# Eighteen mutants of a nanobody against a Corynebacterium protein

The target was a muconolactone isomerase domain-containing protein from Corynebacterium, and the sequence used may represent just one domain of it. The binder was a 121-residue nanobody.

Target sequence: MSNPYLVIIRATTPDDMDPEVRADLLQRTRDMLPAGFYQVVGQRSVAGILETEDIDAWVAQLPLAPWAEVEVTALRQR

Starting nanobody: EVQLVESGGGLVQAGGSLRLSCAASGRTFSITSMGWFRQAPGKERTFVARITWDEPRQYYADSVKGRFTISRDNAKNTVYLQMNSLKPEDTAIYYCAALSGIPPGRYTFYWGQGTQVTVSS

The predicted pose of the binder on its target:
């Protein structure tokens, strides 16, 4: 059963990380995001709504997760 | 509040095998996945392998697929990395990592201290 979540992903990659490695991590992470994620103005963050049957597995699969803070809030239909 | 202790590293010749272990302690009930990263001298730490907890699935970096196998022992809160057909390019410090989190909330990665793997030609 799939449930909706508000997801905010904030990158915490160090400034001196190899730019090609950082770009690859960001791109592979972006490829996992559904349509409708937005860049948060003035932050190194994206936010959006994710529907998934297993939020823990989804977060664990993000390439950026070890260099990110991931906030998750469960949602329901109004 | 999760502590990770790696073991099993060492020196091995190319073509050889090693088995790494990582034991988790502390508030382990919130662990959602565990895995391994590695860092070669002068390079950034990179993903090697991961296993999820509730519905176990294994994930591997392309460079190790077919040679490395991750497994777990839930009773001991321990994950293993079986490394076969080792190459000099596998030489690195191997770090255990655990993702902890309970929705809704923040997911946090915990790291071990690392164990050295050296593959000589």
């Amino acid at each position: 059963m799939s449930n909706p979540y508000l997801v905010i992903i904030r990158a915490t990659t160090p400034d001196d990380m190899d730019p090609e490695v950082r770009a690859d991590l960001l791109q592979r992470t972006r490829d996992m995001l559904p349509a409708g994620f937005y860049q948060v103005v003035g932050q190194r963050s994206v936010a959006g709504i994710l529907e998934t049957e297993d939020i823990d597995a989804w977060v664990a699969q993000l390439p950026l997760a070890p260099w990110a803070e991931v906030e998750v809030t469960a949602l329901r239909q109004r | 509040e999760v502590q990770l202790v790696e073991s099993g590293g060492g020196l091995v010749q190319a073509g050889g095998s090693l088995r790494l272990s990582c034991a988790a302690s502390g508030r382990t009930f919130s662990i959602t996945s565990m895995g391994w990263f590695r860092q070669a001298p002068g390079k950034e730490r990179t993903f090697v392998a991961r296993i999820t907890w509730d519905e176990p699935r294994q994930y591997y970096a392309d460079s190790v697929k077919g040679r490395f196998t991750i497994s777990r022992d839930n009773a001991k809160n321990t994950v293993y990395l079986q490394m076969n057909s080792l190459k000099p390019e596998d030489t690195a410090i191997y770090y255990c990592a655990a993702l902890s989190g309970i929705p809704p909330g923040r997911y946090t990665f915990y790291w071990g201290q690392g164990t050295q793997v050296t593959v000589s030609s």

The site on the target comprised a helix from Ile55 to Gln61, a loop around Pro66, a strand from Ala68 to Val72, and a nearby patch between Asp16 and Val21. Numbering runs sequentially along each chain and follows no antibody scheme.

All structures and binding effects here were computed, not measured. The starting nanobody, which the model could not place confidently on the target, served as the first lead.

## 1. Glycine in place of Pro104

With glycine in place of Pro104 in CDR3, the nanobody's third binding loop, predicted binding moved upward. The complex now had a credible pose, with Gly104 grazing the target's Val72, Thr73 and Ala74. Proline restricts the backbone while glycine frees it, so the loop may have become better able to settle against the strand. This mutant became the current lead.

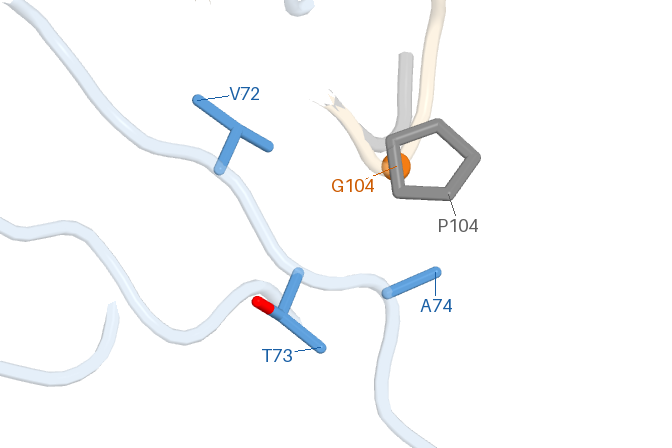
Glycine in place of Pro104, with the old side chain in gray, the new residue in orange, and target Val72, Thr73 and Ala74 in blue. Each close-up shows one of several predicted models, with close polar atoms joined by dashes; the text follows the consensus of the predictions, so the two can differ.

## 2. Valines in place of Thr32 and Gly101

Valines in place of Thr32 in CDR1 and Gly101 in CDR3 favored binding in the model, and both were kept. Val32 rested against target Asp56 as threonine had, while position 101 had no lasting contact before or after. Elsewhere, binder Arg106 began packing against target Glu71. The valines may have adjusted the loops, but neither was tested alone.

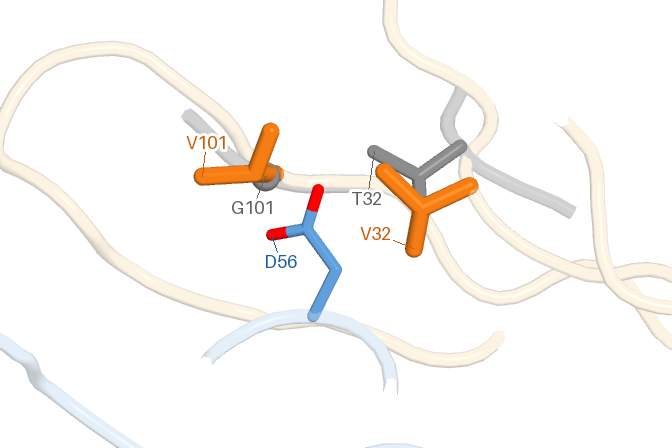
Valines in place of Thr32 and Gly101, with target Asp56.

## 3. Tyrosine in place of Phe109

With tyrosine in place of Phe109 in CDR3, affinity was predicted to increase. Both rings lay against the target's Ala65 and Pro66, a natural seat for an aromatic group. The differences appeared elsewhere: binder Arg50 traded packing against target Gln61 for a hydrogen bond to the backbone of Ala60, and binder Tyr59 gained a hydrogen bond to Gln61. The added hydroxyl may therefore have acted indirectly. Tyr109 was carried forward.

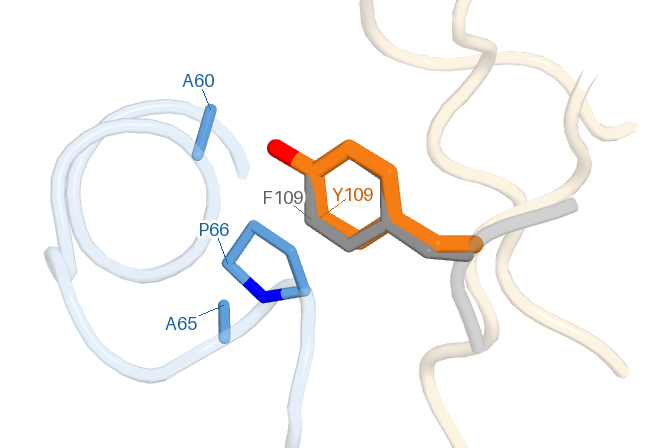
Tyrosine in place of Phe109, with target Ala60, Ala65 and Pro66.

## 4. Serine in place of Thr52

The mutant with serine in place of Thr52 in CDR2 was predicted to bind about as well as the current lead. Neither residue held a contact with the target. The two hydrogen bonds just gained disappeared, and binder Arg50 returned to packing against target Gln61, suggesting that the two arrangements were of similar worth. The change was not adopted.

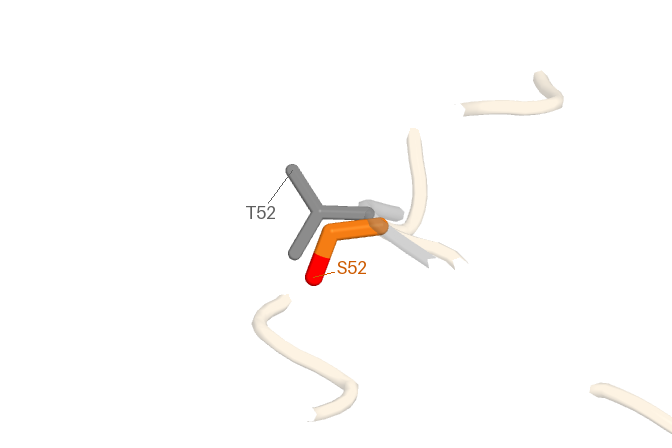
Serine in place of Thr52, with no target residue near enough to draw.

## 5. Changes at 52, 54, 57 and 101

This mutant put serine in place of Thr52, glycine in place of Asp54 and lysine in place of Arg57 in CDR2, plus leucine in place of Val101 in CDR3. Modelled binding rose, and all four entered the current lead.

The CDR2 positions made no persistent target contact in either form, but the longer Leu101 just reached target Asp56. Binder Arg50 gained packing against target Gln61, while binder Tyr59 lost its hydrogen bond there. These small shifts did not reveal which change helped.

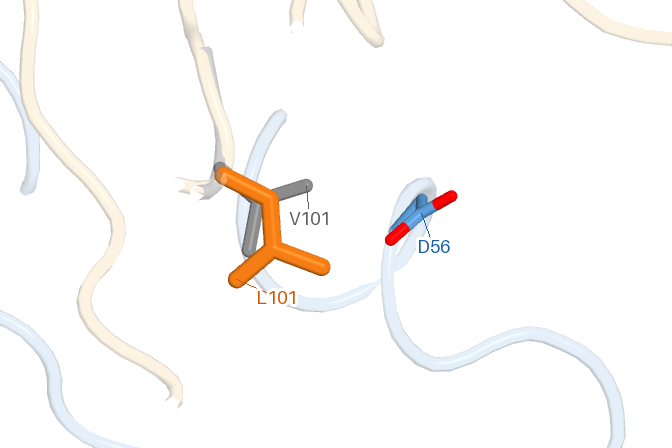
Leucine in place of Val101, with target Asp56.

## 6. Changes at 33, 50, 99 and 104

Glutamates in place of Ser33 (CDR1) and Arg50 (CDR2), with glutamine in place of Leu99 and alanine in place of Gly104 (both CDR3), strongly disfavored predicted binding. No reliable pose remained, and the set was dropped.

In the current lead, Ser33 had brushed target Ala60, Arg50 had lain against Ala60 and Gln61, Leu99 had covered Val59 and Ala60, and Gly104 had grazed Glu71. Adding acids and removing a hydrophobic group plausibly suited this acidic, partly nonpolar surface poorly, though no single change could be blamed.

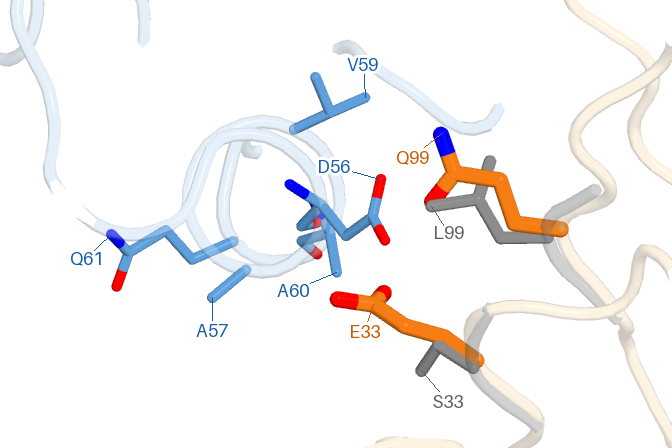
Glutamine in place of Leu99 and glutamate in place of Ser33, laid onto the earlier design's pose, with target Asp56, Ala57, Val59, Ala60 and Gln61.

## 7. Changes at 32, 104, 108 and 109

With leucine in place of Val32 in CDR1, and serine in place of Gly104, valine in place of Thr108 and phenylalanine in place of Tyr109 in CDR3, affinity was expected to fall sharply.

Local contacts did not explain it. Position 32 still met target Asp56, 104 skimmed Glu71, 109 lay on Ala65 and Pro66, and 108 still had no regular partner. Farther away, the binder's framework Glu44 lost its packing against target Met17 and its hydrogen bond to the Asp18 backbone, and binder Arg50 left Gln61. Undoing the earlier tyrosine change may have contributed. Nothing was kept.

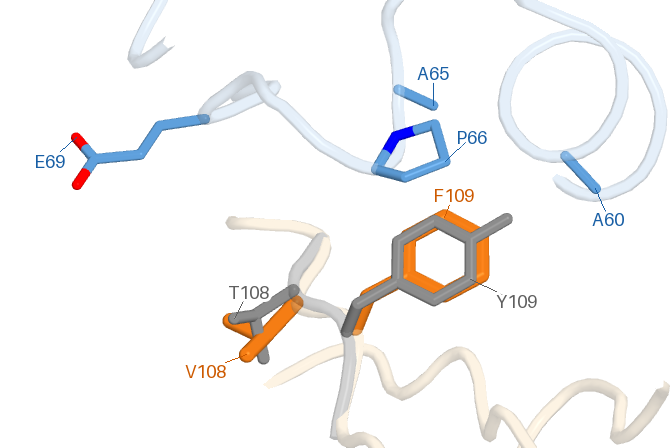
Phenylalanine in place of Tyr109 and valine in place of Thr108, with target Ala60, Ala65, Pro66 and Glu69.

## 8. Proline in place of Ser33, serine in place of Tyr109

The mutant with proline in place of Ser33 and serine in place of Tyr109 was computed to bind far worse and was discarded. It could not be placed with confidence. Serine offers little to replace a ring lying across target Ala65 and Pro66, and proline may have distorted CDR1 where Ser33 had brushed Ala60. Either or both could have been responsible.

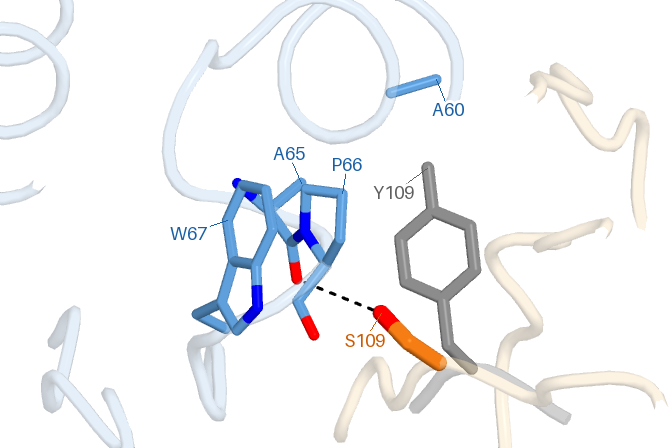
Serine in place of Tyr109, with target Ala60, Ala65, Pro66 and Trp67.

## 9. Tryptophan in place of Gly105

Tryptophan in place of Gly105 in CDR3 moved predicted binding downward. The main-chain hydrogen bond between this position and target Val72 survived, so the contacts offered no explanation. The bulky ring may have been awkward to accommodate in this part of the loop. Glycine stayed.

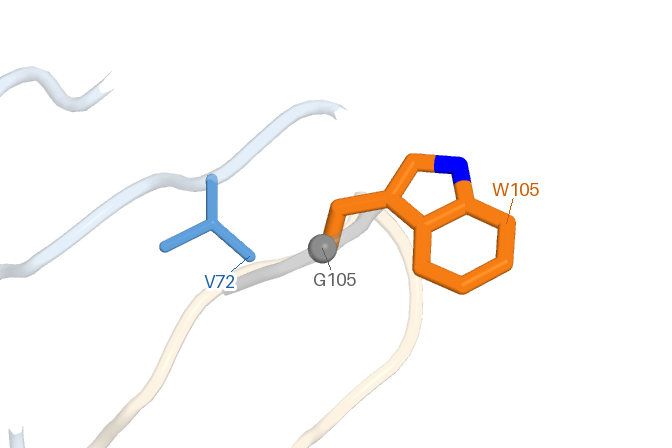
Tryptophan in place of Gly105, with target Val72.

## 10. Tryptophan in place of Tyr107

Tryptophan in place of Tyr107 in CDR3 heavily disfavored binding in the model and was rejected. Tyrosine had bridged the target's helix and strand: it hydrogen-bonded to Asp56, packed against Asp56, Val59, Val70 and Val72, and paired its backbone with that of Val70. With tryptophan, no convincing pose emerged. The larger ring system, lacking the hydroxyl, probably could not reproduce that fit.

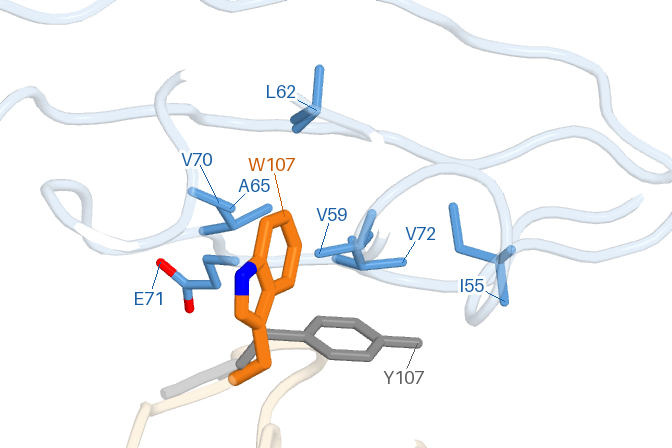
Tryptophan in place of Tyr107, laid onto the earlier design's pose, with target Ile55, Val59, Leu62, Ala65, Val70, Glu71 and Val72.

## 11. Alanine in place of Ser33

With alanine in place of Ser33 in CDR1, affinity was expected to stay about level. Only a faint touch on target Ala60 was lost, suggesting that the serine hydroxyl contributed little. The current lead was unchanged.

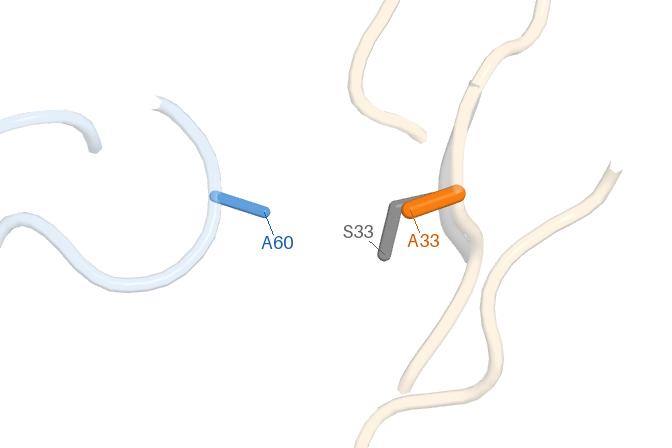
Alanine in place of Ser33, with target Ala60.

## 12. Valine in place of Arg50

The mutant with valine in place of Arg50 in CDR2 was predicted to bind much worse. Valine still reached target Ala60 but lost Gln61, which binder Phe47 picked up. Binder Glu44 moved from target Met17 and Asp18 to Leu25, binder Tyr109 lost Pro66, and binder Tyr59 gained a hydrogen bond to target Asp54. Such scattered shifts suggested that the long arginine helped set how the whole nanobody sat. It was retained.

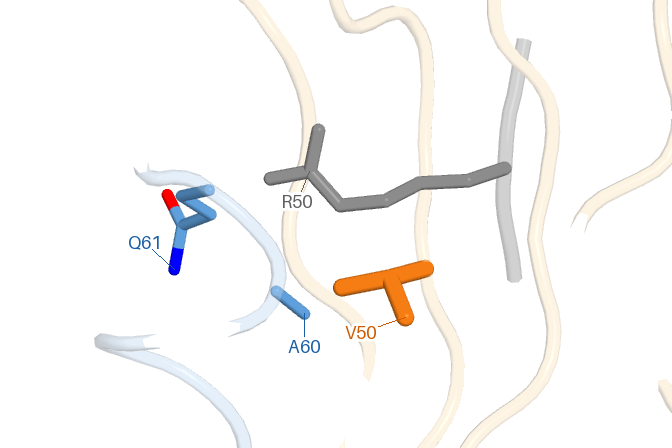
Valine in place of Arg50, with target Ala60 and Gln61.

## 13. Leucine in place of Tyr107

Leucine in place of Tyr107 sent modelled binding steeply downward and left no dependable pose. Leucine is a reasonable partner for valines, but its side chain cannot hydrogen-bond to target Asp56 and lacks tyrosine's reach and flat face. Hydrophobicity alone was apparently insufficient, and the change was dropped.

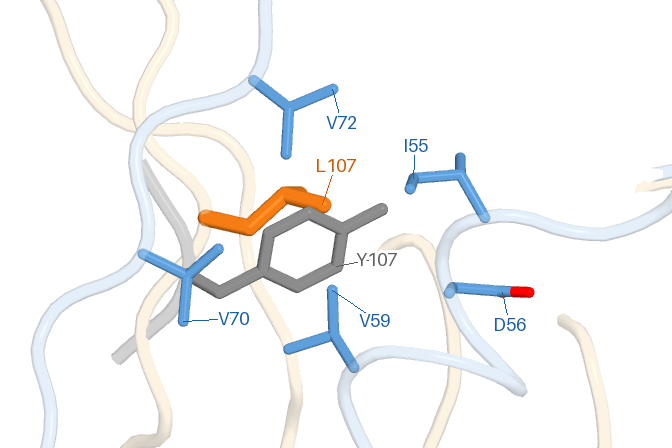
Leucine in place of Tyr107, with target Ile55, Asp56, Val59, Val70 and Val72.

## 14. Serine in place of Leu99, isoleucine in place of Tyr107

Serine in place of Leu99 and isoleucine in place of Tyr107 together strongly disfavored computed binding, and neither was kept. Both original CDR3 residues had pressed against target Val59, and without them the model found no trustworthy pose. Two smaller side chains probably left the helix poorly covered, though their effects could not be separated.

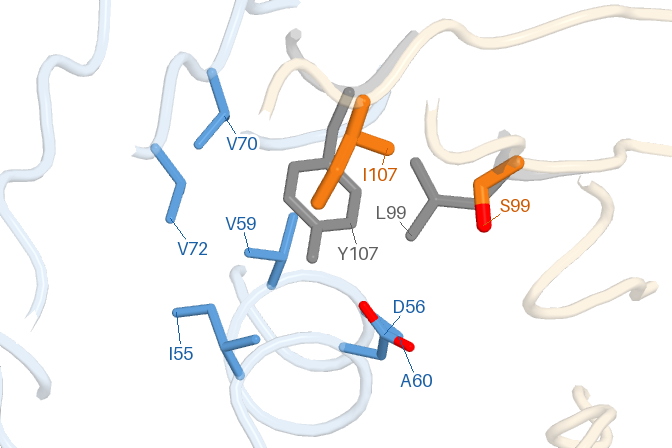
Isoleucine in place of Tyr107 and serine in place of Leu99, laid onto the earlier design's pose, with target Ile55, Asp56, Val59, Ala60, Val70 and Val72.

## 15. Valine in place of Ser100

With valine in place of Ser100 in CDR3, affinity was predicted to increase, and this mutant became the current lead. Neither residue consistently touched the target. Binder Glu44 gained packing against target Asp18, while binder Arg50 lost its contact with Gln61. Branched valine may have steadied the loop beside Leu99, but the contacts did not establish a cause.

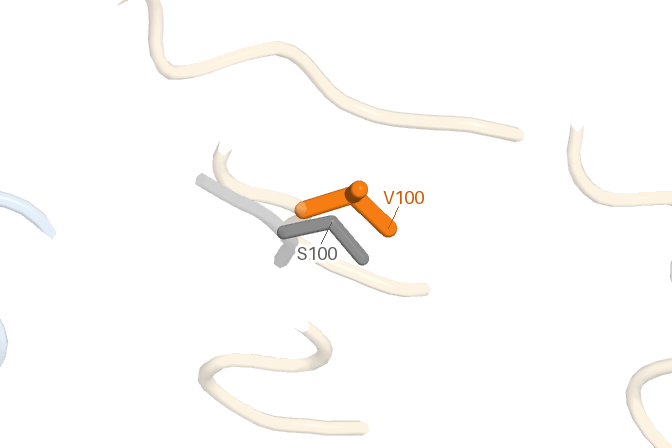
Valine in place of Ser100, with no target residue near enough to draw.

## 16. Asparagine in place of Gly105

The mutant with asparagine in place of Gly105 bound about as well in the model and was not adopted. The backbone hydrogen bond to target Val72 persisted, and binder Tyr107 picked up packing against Val70. Asparagine tolerates some backbone angles typical of glycine, which might explain why it was accommodated better than tryptophan.

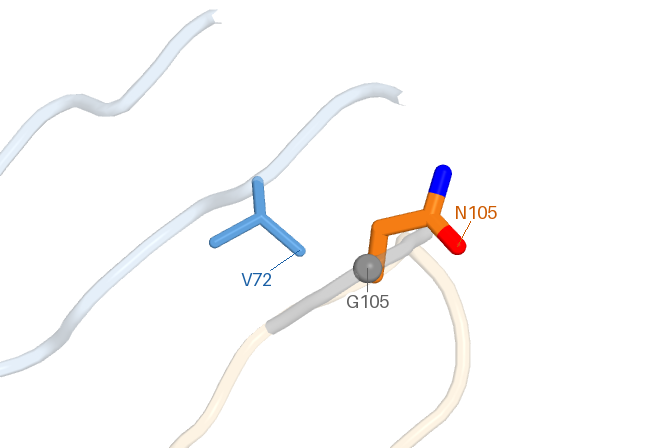
Asparagine in place of Gly105, with target Val72.

## 17. Aspartate in place of Leu99

With aspartate in place of Leu99, predicted binding fell far below that of the current lead. Leucine had packed against target Val59 and Ala60, whereas aspartate only skimmed Ala60. The likely costs were lost hydrophobic contact and a charge held against a nonpolar patch. Leucine stayed.

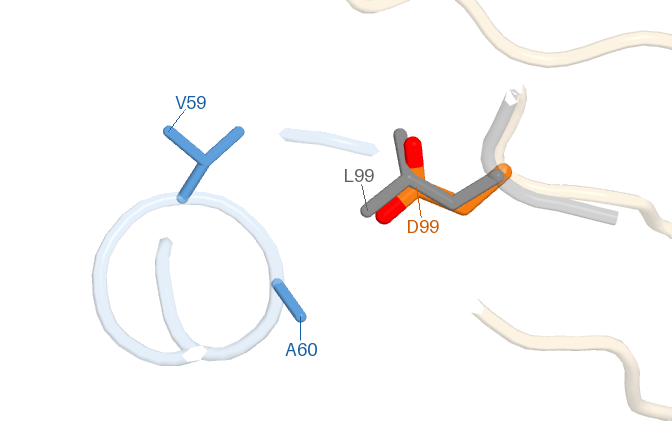
Aspartate in place of Leu99, with target Val59 and Ala60.

## 18. Changes at 32, 33, 107 and 109

Proline in place of Val32, glycine in place of Ser33, tryptophan in place of Tyr107 and serine in place of Tyr109 greatly disfavored predicted binding. The model could no longer settle on a pose, and the set was rejected. The original CDR1 pair had touched target Asp56 and Ala60, while the tyrosines had spanned the helix, strand and Pro66 loop. Trp107 had been very damaging alone and may have sufficed here.

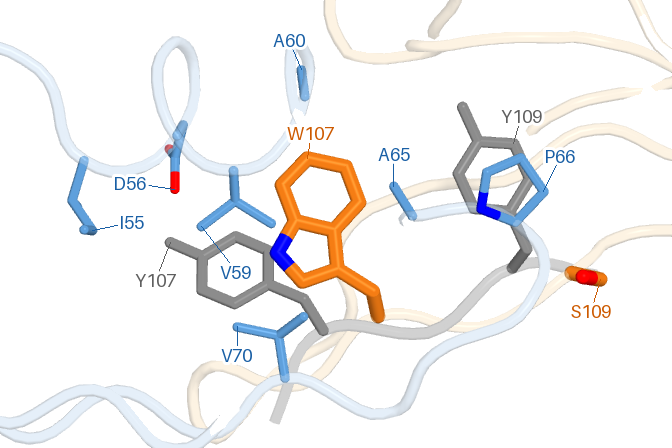
Tryptophan in place of Tyr107 and serine in place of Tyr109, with target Ile55, Asp56, Val59, Ala60, Ala65, Pro66 and Val70.

## What this target wants from a binder

The best design was mutant 15, with a confidently modelled interface and far better predicted binding than the start. It had acquired Val32, Ser52, Gly54, Lys57, Val100, Leu101, Gly104 and Tyr109.

Final nanobody: EVQLVESGGGLVQAGGSLRLSCAASGRTFSIVSMGWFRQAPGKERTFVARISWGEPKQYYADSVKGRFTISRDNAKNTVYLQMNSLKPEDTAIYYCAALVLIPGGRYTYYWGQGTQVTVSS

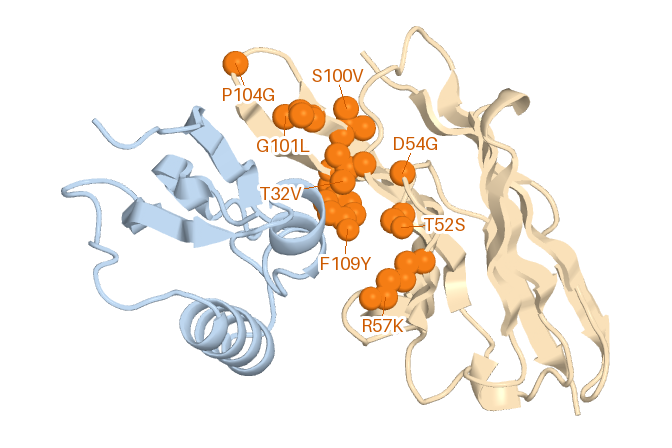
The final complex, with the target in pale blue, the binder in pale orange and side chains that differ from the start as orange spheres.

The predictions favored a CDR3 lying along the target's strand, with binder Gly105 and Tyr107 making backbone hydrogen bonds to Val72 and Val70. Between them, binder Arg106 formed a salt bridge with target Glu69, although it was never varied. Glycine was preferred to proline at 104, and valine to serine at 100.

On the target's helix, they favored tyrosine at binder position 107, bonding to Asp56 while packing against Val59, along with hydrophobic leucine at 99 and long arginine at 50. Binder Val32 also rested on Asp56. Target Pro66 was met by the binder's aromatic Phe37, Tyr109 and Trp111, with tyrosine preferred to phenylalanine at 109. Framework Glu44 reached target Met17, Asp18 and Val21, despite sharing Asp18's negative charge.

The model tolerated alanine at 33 and asparagine at 105. It argued against tryptophan at 105, aspartate at 99, valine at 50, and every replacement tried for Tyr107.